Editing a minibinder against a BrnT family toxin

The target is a bacterial toxin of the BrnT family. The binding site lies mainly along a helix near its C-terminus and takes in parts of the neighbouring strands and loops.

Target sequence: MEFEWDEGKRESNWQKHGVDFEDITPIFETDPVQWIDNRKNYGEERVNVLGEVEGDIFFVTYTKRNTKYRLISARRANSRERRKYYQSLLGRMETDEGQN

Starting binder, a helical minibinder of 94 residues: HLTPAQKEAKRKRLARMLGTLARALKQHIKDVKAALDDRAAMKELLEIARAFARVYRKIMREATPEPVDIYRTARRKLKKVKKVIALLERELAQ

This is the structural model for those sequences.
């Protein structure tokens, strides 16, 4: 996967949330929970992501440009979002087809 | 009738599941402690705790008769989860 971002957005995200975009890209390697933002956007679909990085759960928003994932925002998940993530994670583990 | 390669793949998959579950359970317990005055949150947290228990029991079944170290780890975690379930059930009964 290739990632990109606006450096101004990267800096404002760090100031606002204490999260650096460069540190968050591993969130895509562990089968995160993703869904399309249902709010209408300015011609590009935004995708919401809940996933784990280094033991913490993050909420990330991106849009896809050609072959690159453009990060828009990243912050730690709140308690309701963590519950959503764990429900999905545990549901997937419970139904995992790795049984023999 | 699992091949050695299949047995190693099973061990690796179950070990990864245990690692992920351990980190998730640690945070879940923090969330439970923080939600003891919020009945709607506690109901959701109880459902999640019960899901933890079901997954640990699944791991124990898949790790029977081997690998025994994974079985024992899952059993230990299941006991911890059962305590969380009992706490939440007690709080919601009040």
């Amino acid at each position: 996967m290739e990632f990109e971002w606006d450096e101004g957005k990267r800096e404002s995200n760090w100031q606002k949330h204490g999260v650096d975009f460069e540190d968050i890209t591993p969130i895509f390697e562990t089968d995160p929970v993703q869904w399309i933002d249902n709010r209408k956007n300015y011609g590009e679909e935004r995708v919401n992501v809940l996933g784990e990085v280094e033991g913490d759960i993050f909420f990330v928003t991106y849009t896809k440009r050609n072959t690159k994932y453009r990060l828009i925002s990243a912050r730690r998940a709140n308690s309701r979002e963590r519950r959503k993530y764990y429900q999905s994670l545990l549901g997937r583990m419970e139904t995992d087809e790795g049984q023999n | 009738h699992l091949t050695p390669a299949q047995k190693e793949a099973k061990r690796k998959r179950l070990a990864r599941m245990l690692g992920t579950l351990a980190r998730a359970l640690k945070q879940h317990i923090k969330d439970v402690k923080a939600a003891l005055d919020d009945r709607a949150a506690m109901k959701e947290l109880l459902e999640i705790a019960r899901a933890f228990a079901r997954v640990y029991r699944k791991i124990m079944r898949e790790a029977t008769p081997e690998p025994v170290d994974i079985y024992r780890t899952a059993r230990r975690k299941l006991k911890k989860v059962k305590k969380v379930i009992a706490l939440l059930e007690r709080e919601l009964a009040q």

The structures and the effect of every edit are computed predictions, not measurements.

At the start, the binder holds the target helix with its first two helices. Binder M17, T20, L21, A24, A51, F52 and V55 cover a hydrophobic stripe made of target Y86, L89, L90 and M93. Around it, salt bridges reach target E52, R82, R83 and E94. Each step edits the best design so far.

The first step is A9K, in helix 1. The variant is predicted to bind more strongly than the starting design, and the edit is kept. Neither the alanine nor the lysine makes a steady contact with the target here, so the contacts do not explain the gain.

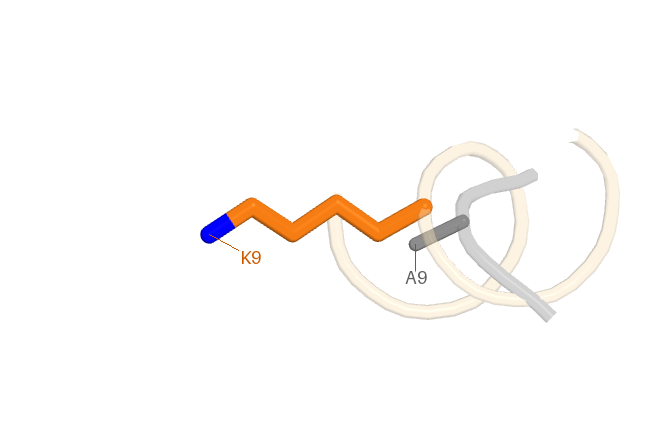
A9K, with the old side chain gray and the new one orange; target residues are blue in close-ups, but none is near enough to draw here. Here and below, any dashes link polar atoms that lie close in one sampled model; the text counts only contacts that most of the models share.

Next come R13E in helix 1 and A41L in helix 2. This form is predicted to perform far worse than the best design so far, and is dropped. Binder R13 had no steady contact and A41 only grazed target R83, yet the binder can no longer be placed reliably. The charge reversal or the added bulk could be responsible.

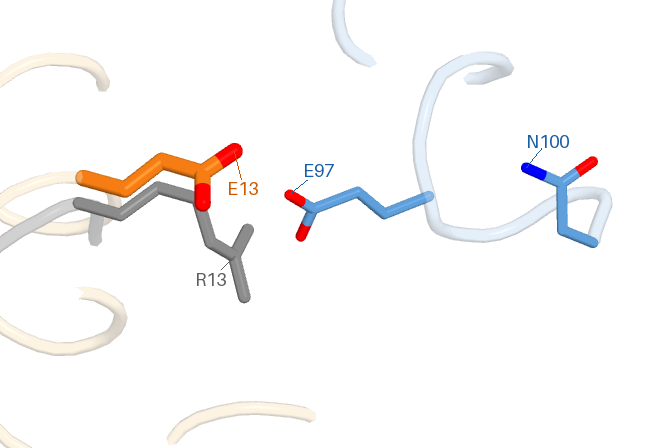
Binder R13E, with target E97 and N100.

The next step pairs M60I in helix 2 with K77D in helix 3. Predicted recognition of the target improves over the best design so far, and both edits are carried forward. Neither position has a lasting target contact before or after. The benefit may be indirect, and cannot be assigned to either edit alone.

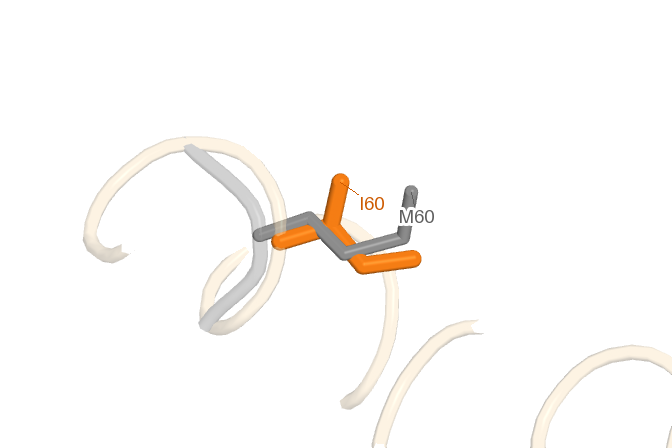
Binder M60I, with no target residue near enough to draw.

With R23T in helix 1 and F52V in helix 2, the target is expected to be engaged far less well than by the best design so far, and neither edit is kept. Binder R23 formed a salt bridge with target E52, and binder F52 rested against target L90. The variant has no dependable pose. Both new side chains are shorter and may fall short of those partners, and threonine also lacks the charge.

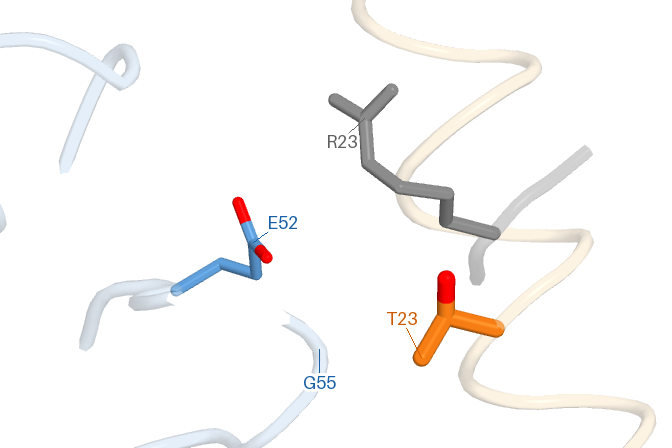
Binder R23T, with target E52 and G55.

M17E, in helix 1, is predicted to bind about as strongly as the best design so far, so methionine stays. The glutamate still lies against target M93, presumably through its methylene groups, though it brings a negative charge near target D96. This position seems able to tolerate a polar tip.

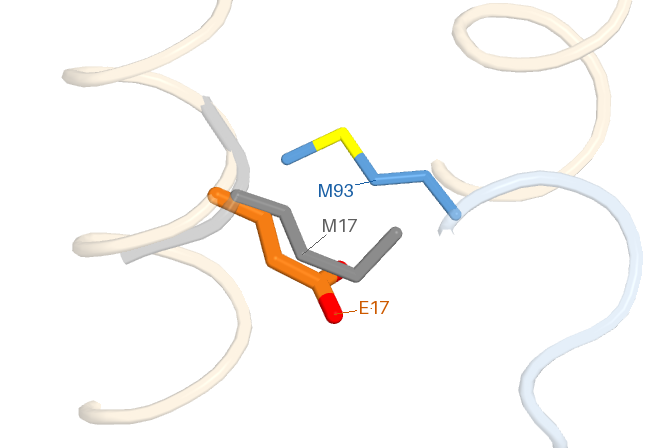
Binder M17E beside target M93.

The I48E form, edited in helix 2, performs far worse in the prediction than the best design so far, and is discarded. The isoleucine nestled against target R83 and Q87, whereas the variant finds no convincing placement. One might expect glutamate to pair with that arginine, but the position appears to need a nonpolar surface against the stems of these long side chains.

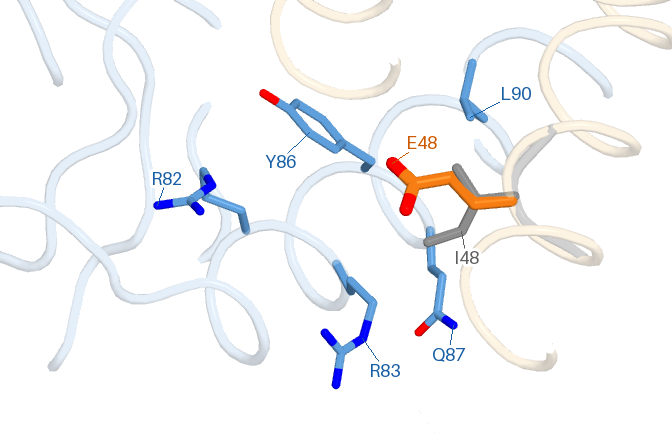
The I48E variant laid onto the earlier design's pose, with target R82, R83, Y86, Q87 and L90.

E44D and F52L follow, both in helix 2. Computed recognition is far poorer than in the best design so far, and the pair is dropped. The binder adopts a different pose. Its residue 44 trades a salt bridge with target R83 for a hydrogen bond and packing with S79, while its residue 52 moves from target L90 to Y86. Both edits preserve chemical class, so reach and shape probably matter at one or both positions.

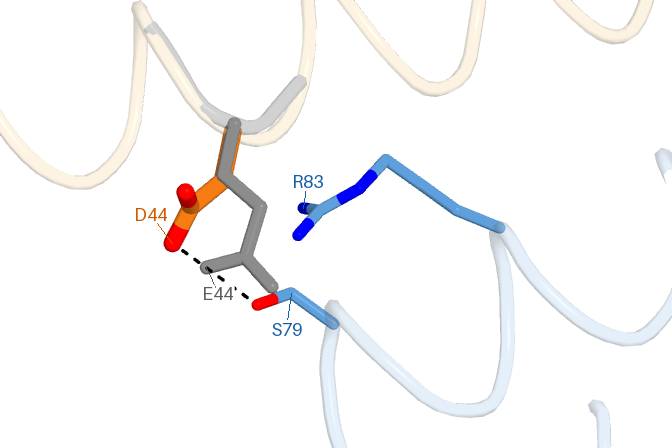
E44D, with the old binder laid onto the new pose, and target S79 and R83.

With G19P in helix 1, the target is predicted to be engaged about as well as by the best design so far, and glycine is retained. Neither residue holds a contact with the target. Proline usually strains a helix, so I would not take this tolerance as a general rule.

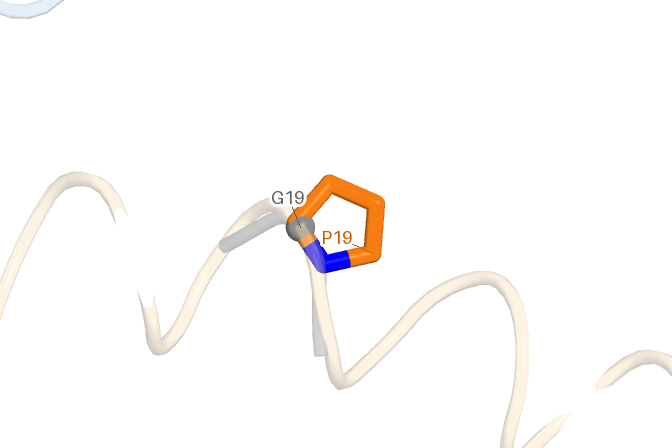
Binder G19P, with no target residue close enough to show.

The L45F variant, in helix 2, is expected to bind about as strongly as the best design so far, and is not adopted. Phenylalanine leans on target R83 just as leucine did. There seems to be room for the ring, but it finds no new partner.

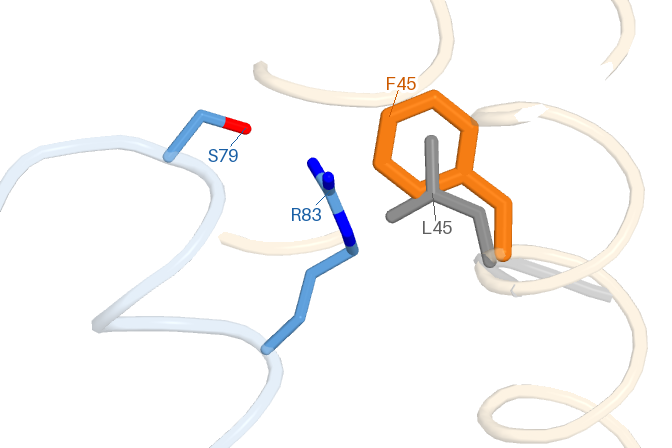
Binder L45F, with target S79 and R83.

Further along helix 2, the V55Y form is predicted to perform far worse than the best design so far, so valine remains. It sits against target L90, M93 and E94, and with tyrosine there the complex has no reliable arrangement. The likely reading is that a large ring cannot fit where the two helices approach so closely.

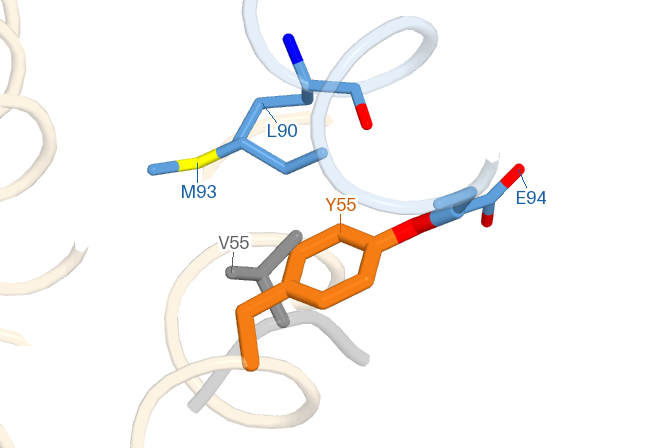
Binder V55Y, with target L90, M93 and E94.

The next step combines L21Y in helix 1 and K58L in helix 2. Modelled recognition is far poorer than in the best design so far, and both are set aside. Binder L21 touched target M93, while K58 lay along target E94 and hydrogen-bonded to the backbone of D96. The binder's placement is now uncertain. Tyrosine may crowd the hydrophobic stripe, and a leucine side chain cannot donate that hydrogen bond, but the effects cannot be separated.

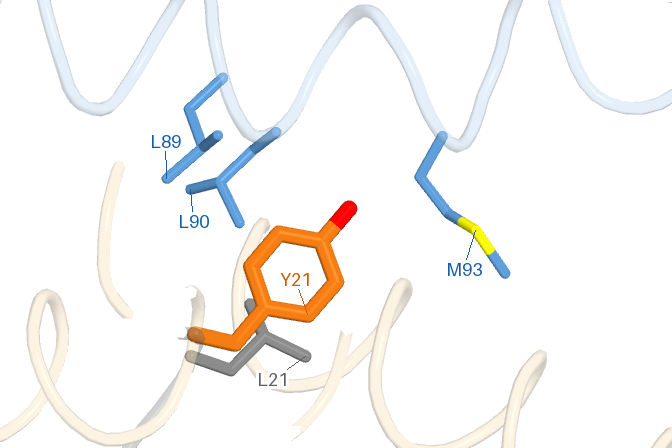
Binder L21Y, with target L89, L90 and M93.

With V55L in helix 2, predicted engagement is far worse than for the best design so far, and valine again stays. Its contacts with target L90, M93 and E94 give way to an ill-defined complex. Leucine is also hydrophobic and only one carbon larger, which suggests that this spot selects for valine's compact, beta-branched shape.

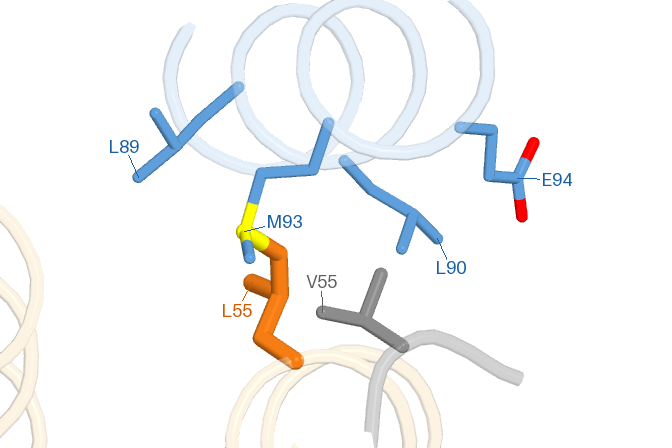
Binder V55L, with target L89, L90, M93 and E94.

K9R in helix 1 comes together with K58Q in helix 2. The variant is predicted to bind less strongly than the best design so far, and is not kept. Binder K9 by now just brushes target N100, whereas arginine has no steady partner. Binder Q58 lies against target E94 and E97 but lacks the hydrogen bond to the D96 backbone, and binder V55 loses touch with target L90. This end of the interface may have loosened, through either edit or both.

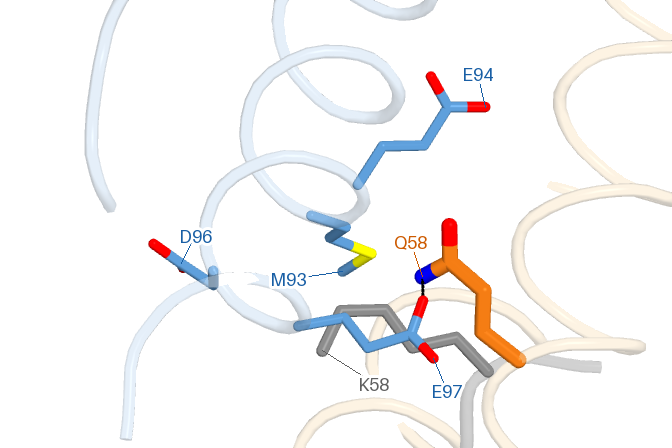
Binder K58Q, with target M93, E94, D96 and E97.

The form carrying I48Y and K58H, both in helix 2, is computed to perform far worse than the best design so far, and is dropped. No trustworthy pose emerges. Tyrosine may be too bulky for the isoleucine's place against target R83 and Q87, and histidine may not reach the backbone of target D96 as lysine did. Either could account for the loss.

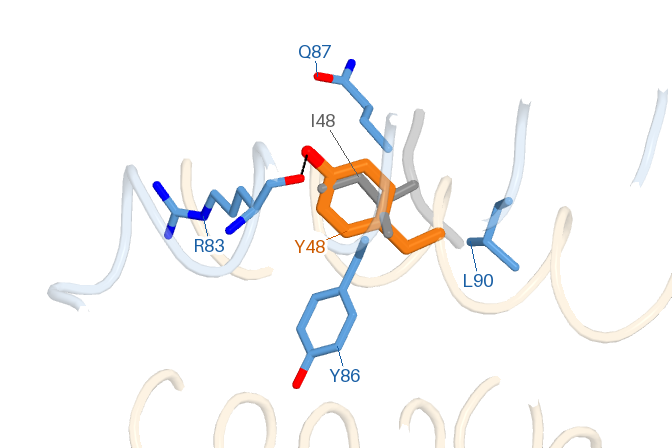
Binder I48Y, with target R83, Y86, Q87 and L90.

In the H28F variant, edited in helix 1, predicted recognition improves over the best design so far, and the edit is kept. Histidine had no steady target contact, whereas phenylalanine packs against target Y86 and makes a backbone hydrogen bond with it. The neighbours adjust too. Binder D31 gains packing with target R82 and a hydrogen bond to Y86, and binder I48 now reaches Y86 as binder Q27 lets go of it. The more hydrophobic ring seems to help form a snug seat for the tyrosine.

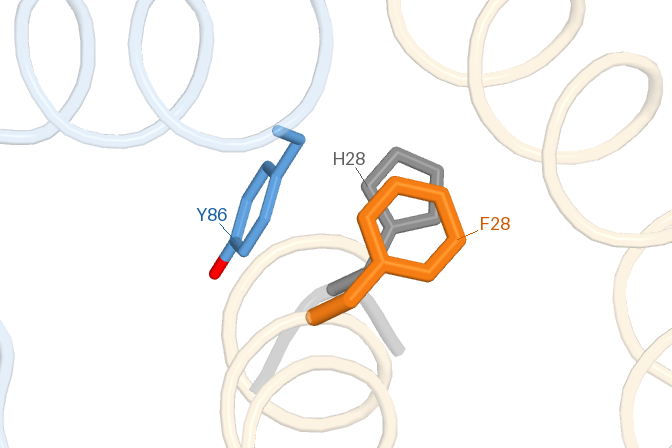
Binder H28F beside target Y86.

With V55E in helix 2, the target is expected to be engaged less well than by the best design so far, and the edit is discarded. Of valine's packing with target L90, M93 and E94, glutamate keeps only M93, and it puts a like charge near E94. Binder R54 and K58 lose their packing with target E94, as does binder M17 with target M93. Charge repulsion probably adds to the poor fit of a longer side chain.

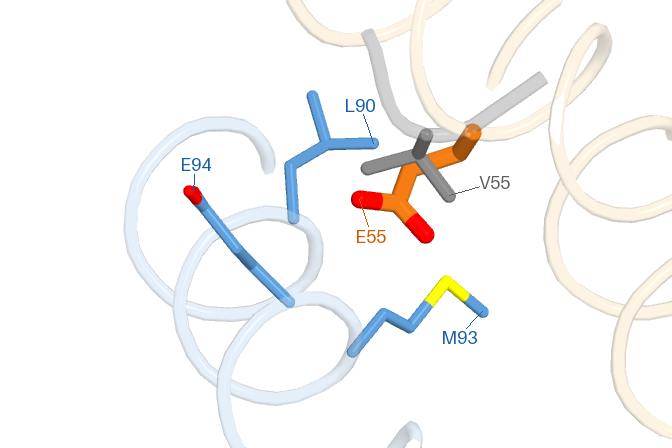
Binder V55E, with target L90, M93 and E94.

L45N, in helix 2, is predicted to bind about as strongly as the best design so far, so leucine stays. Asparagine only skims target R83, where leucine was packed against it. Since phenylalanine also made little difference, this contact appears to contribute little.

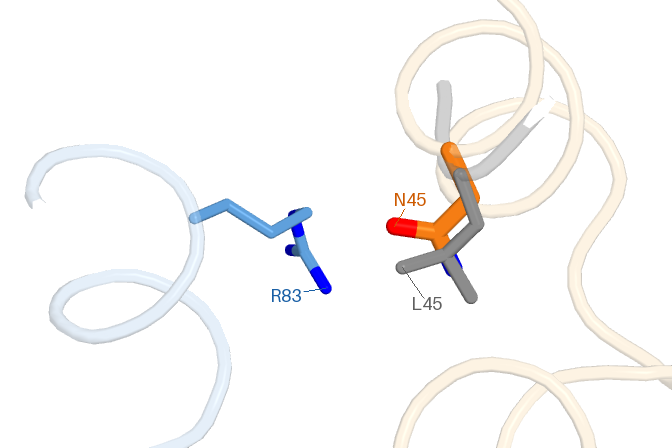
Binder L45N beside target R83.

The best design overall carries A9K, H28F, M60I and K77D. It is predicted to bind far better than the start, and its interface is modelled with confidence.

Final sequence: HLTPAQKEKKRKRLARMLGTLARALKQFIKDVKAALDDRAAMKELLEIARAFARVYRKIIREATPEPVDIYRTARRDLKKVKKVIALLERELAQ

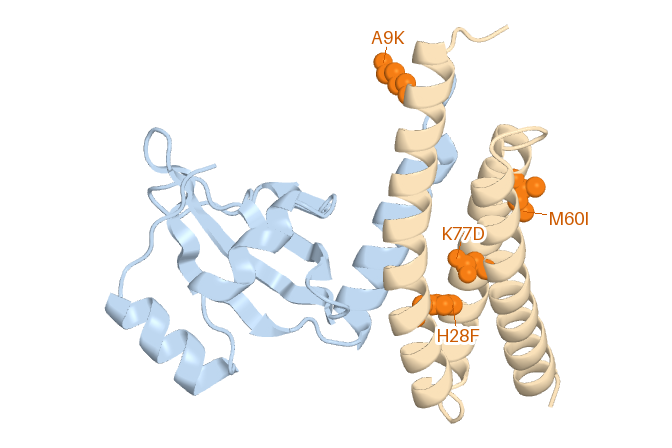
The final complex, with the target pale blue, the binder pale orange and the side chains changed by A9K, H28F, M60I and K77D as orange spheres.

The predictions favor a binder that fits closely around the target's hydrophobic stripe. Target Y86 is best served by phenylalanine at binder position 28, alongside A24, D31 and I48. Target L89, L90 and M93 are covered by binder M17, T20, L21, A51, F52 and V55. Single edits speak most clearly for phenylalanine at 28, nonpolar isoleucine at 48 and compact valine at 55, while positions 17 and 45 are more forgiving.

Around that core, the favored design has complementary charges. Binder D31 and E44 meet target R82 and R83, and binder R16, R23 and R54 meet target D31, E52 and E94, respectively, with binder K58 reaching the backbone of target D96. On the binder, the predictions argue against anything larger or acidic at 55 and against an acid at 48. They also caution against shortening R23, E44 or F52, replacing K58, putting tyrosine at 21 or 48, or combining R13E with A41L, though that evidence comes only from paired edits.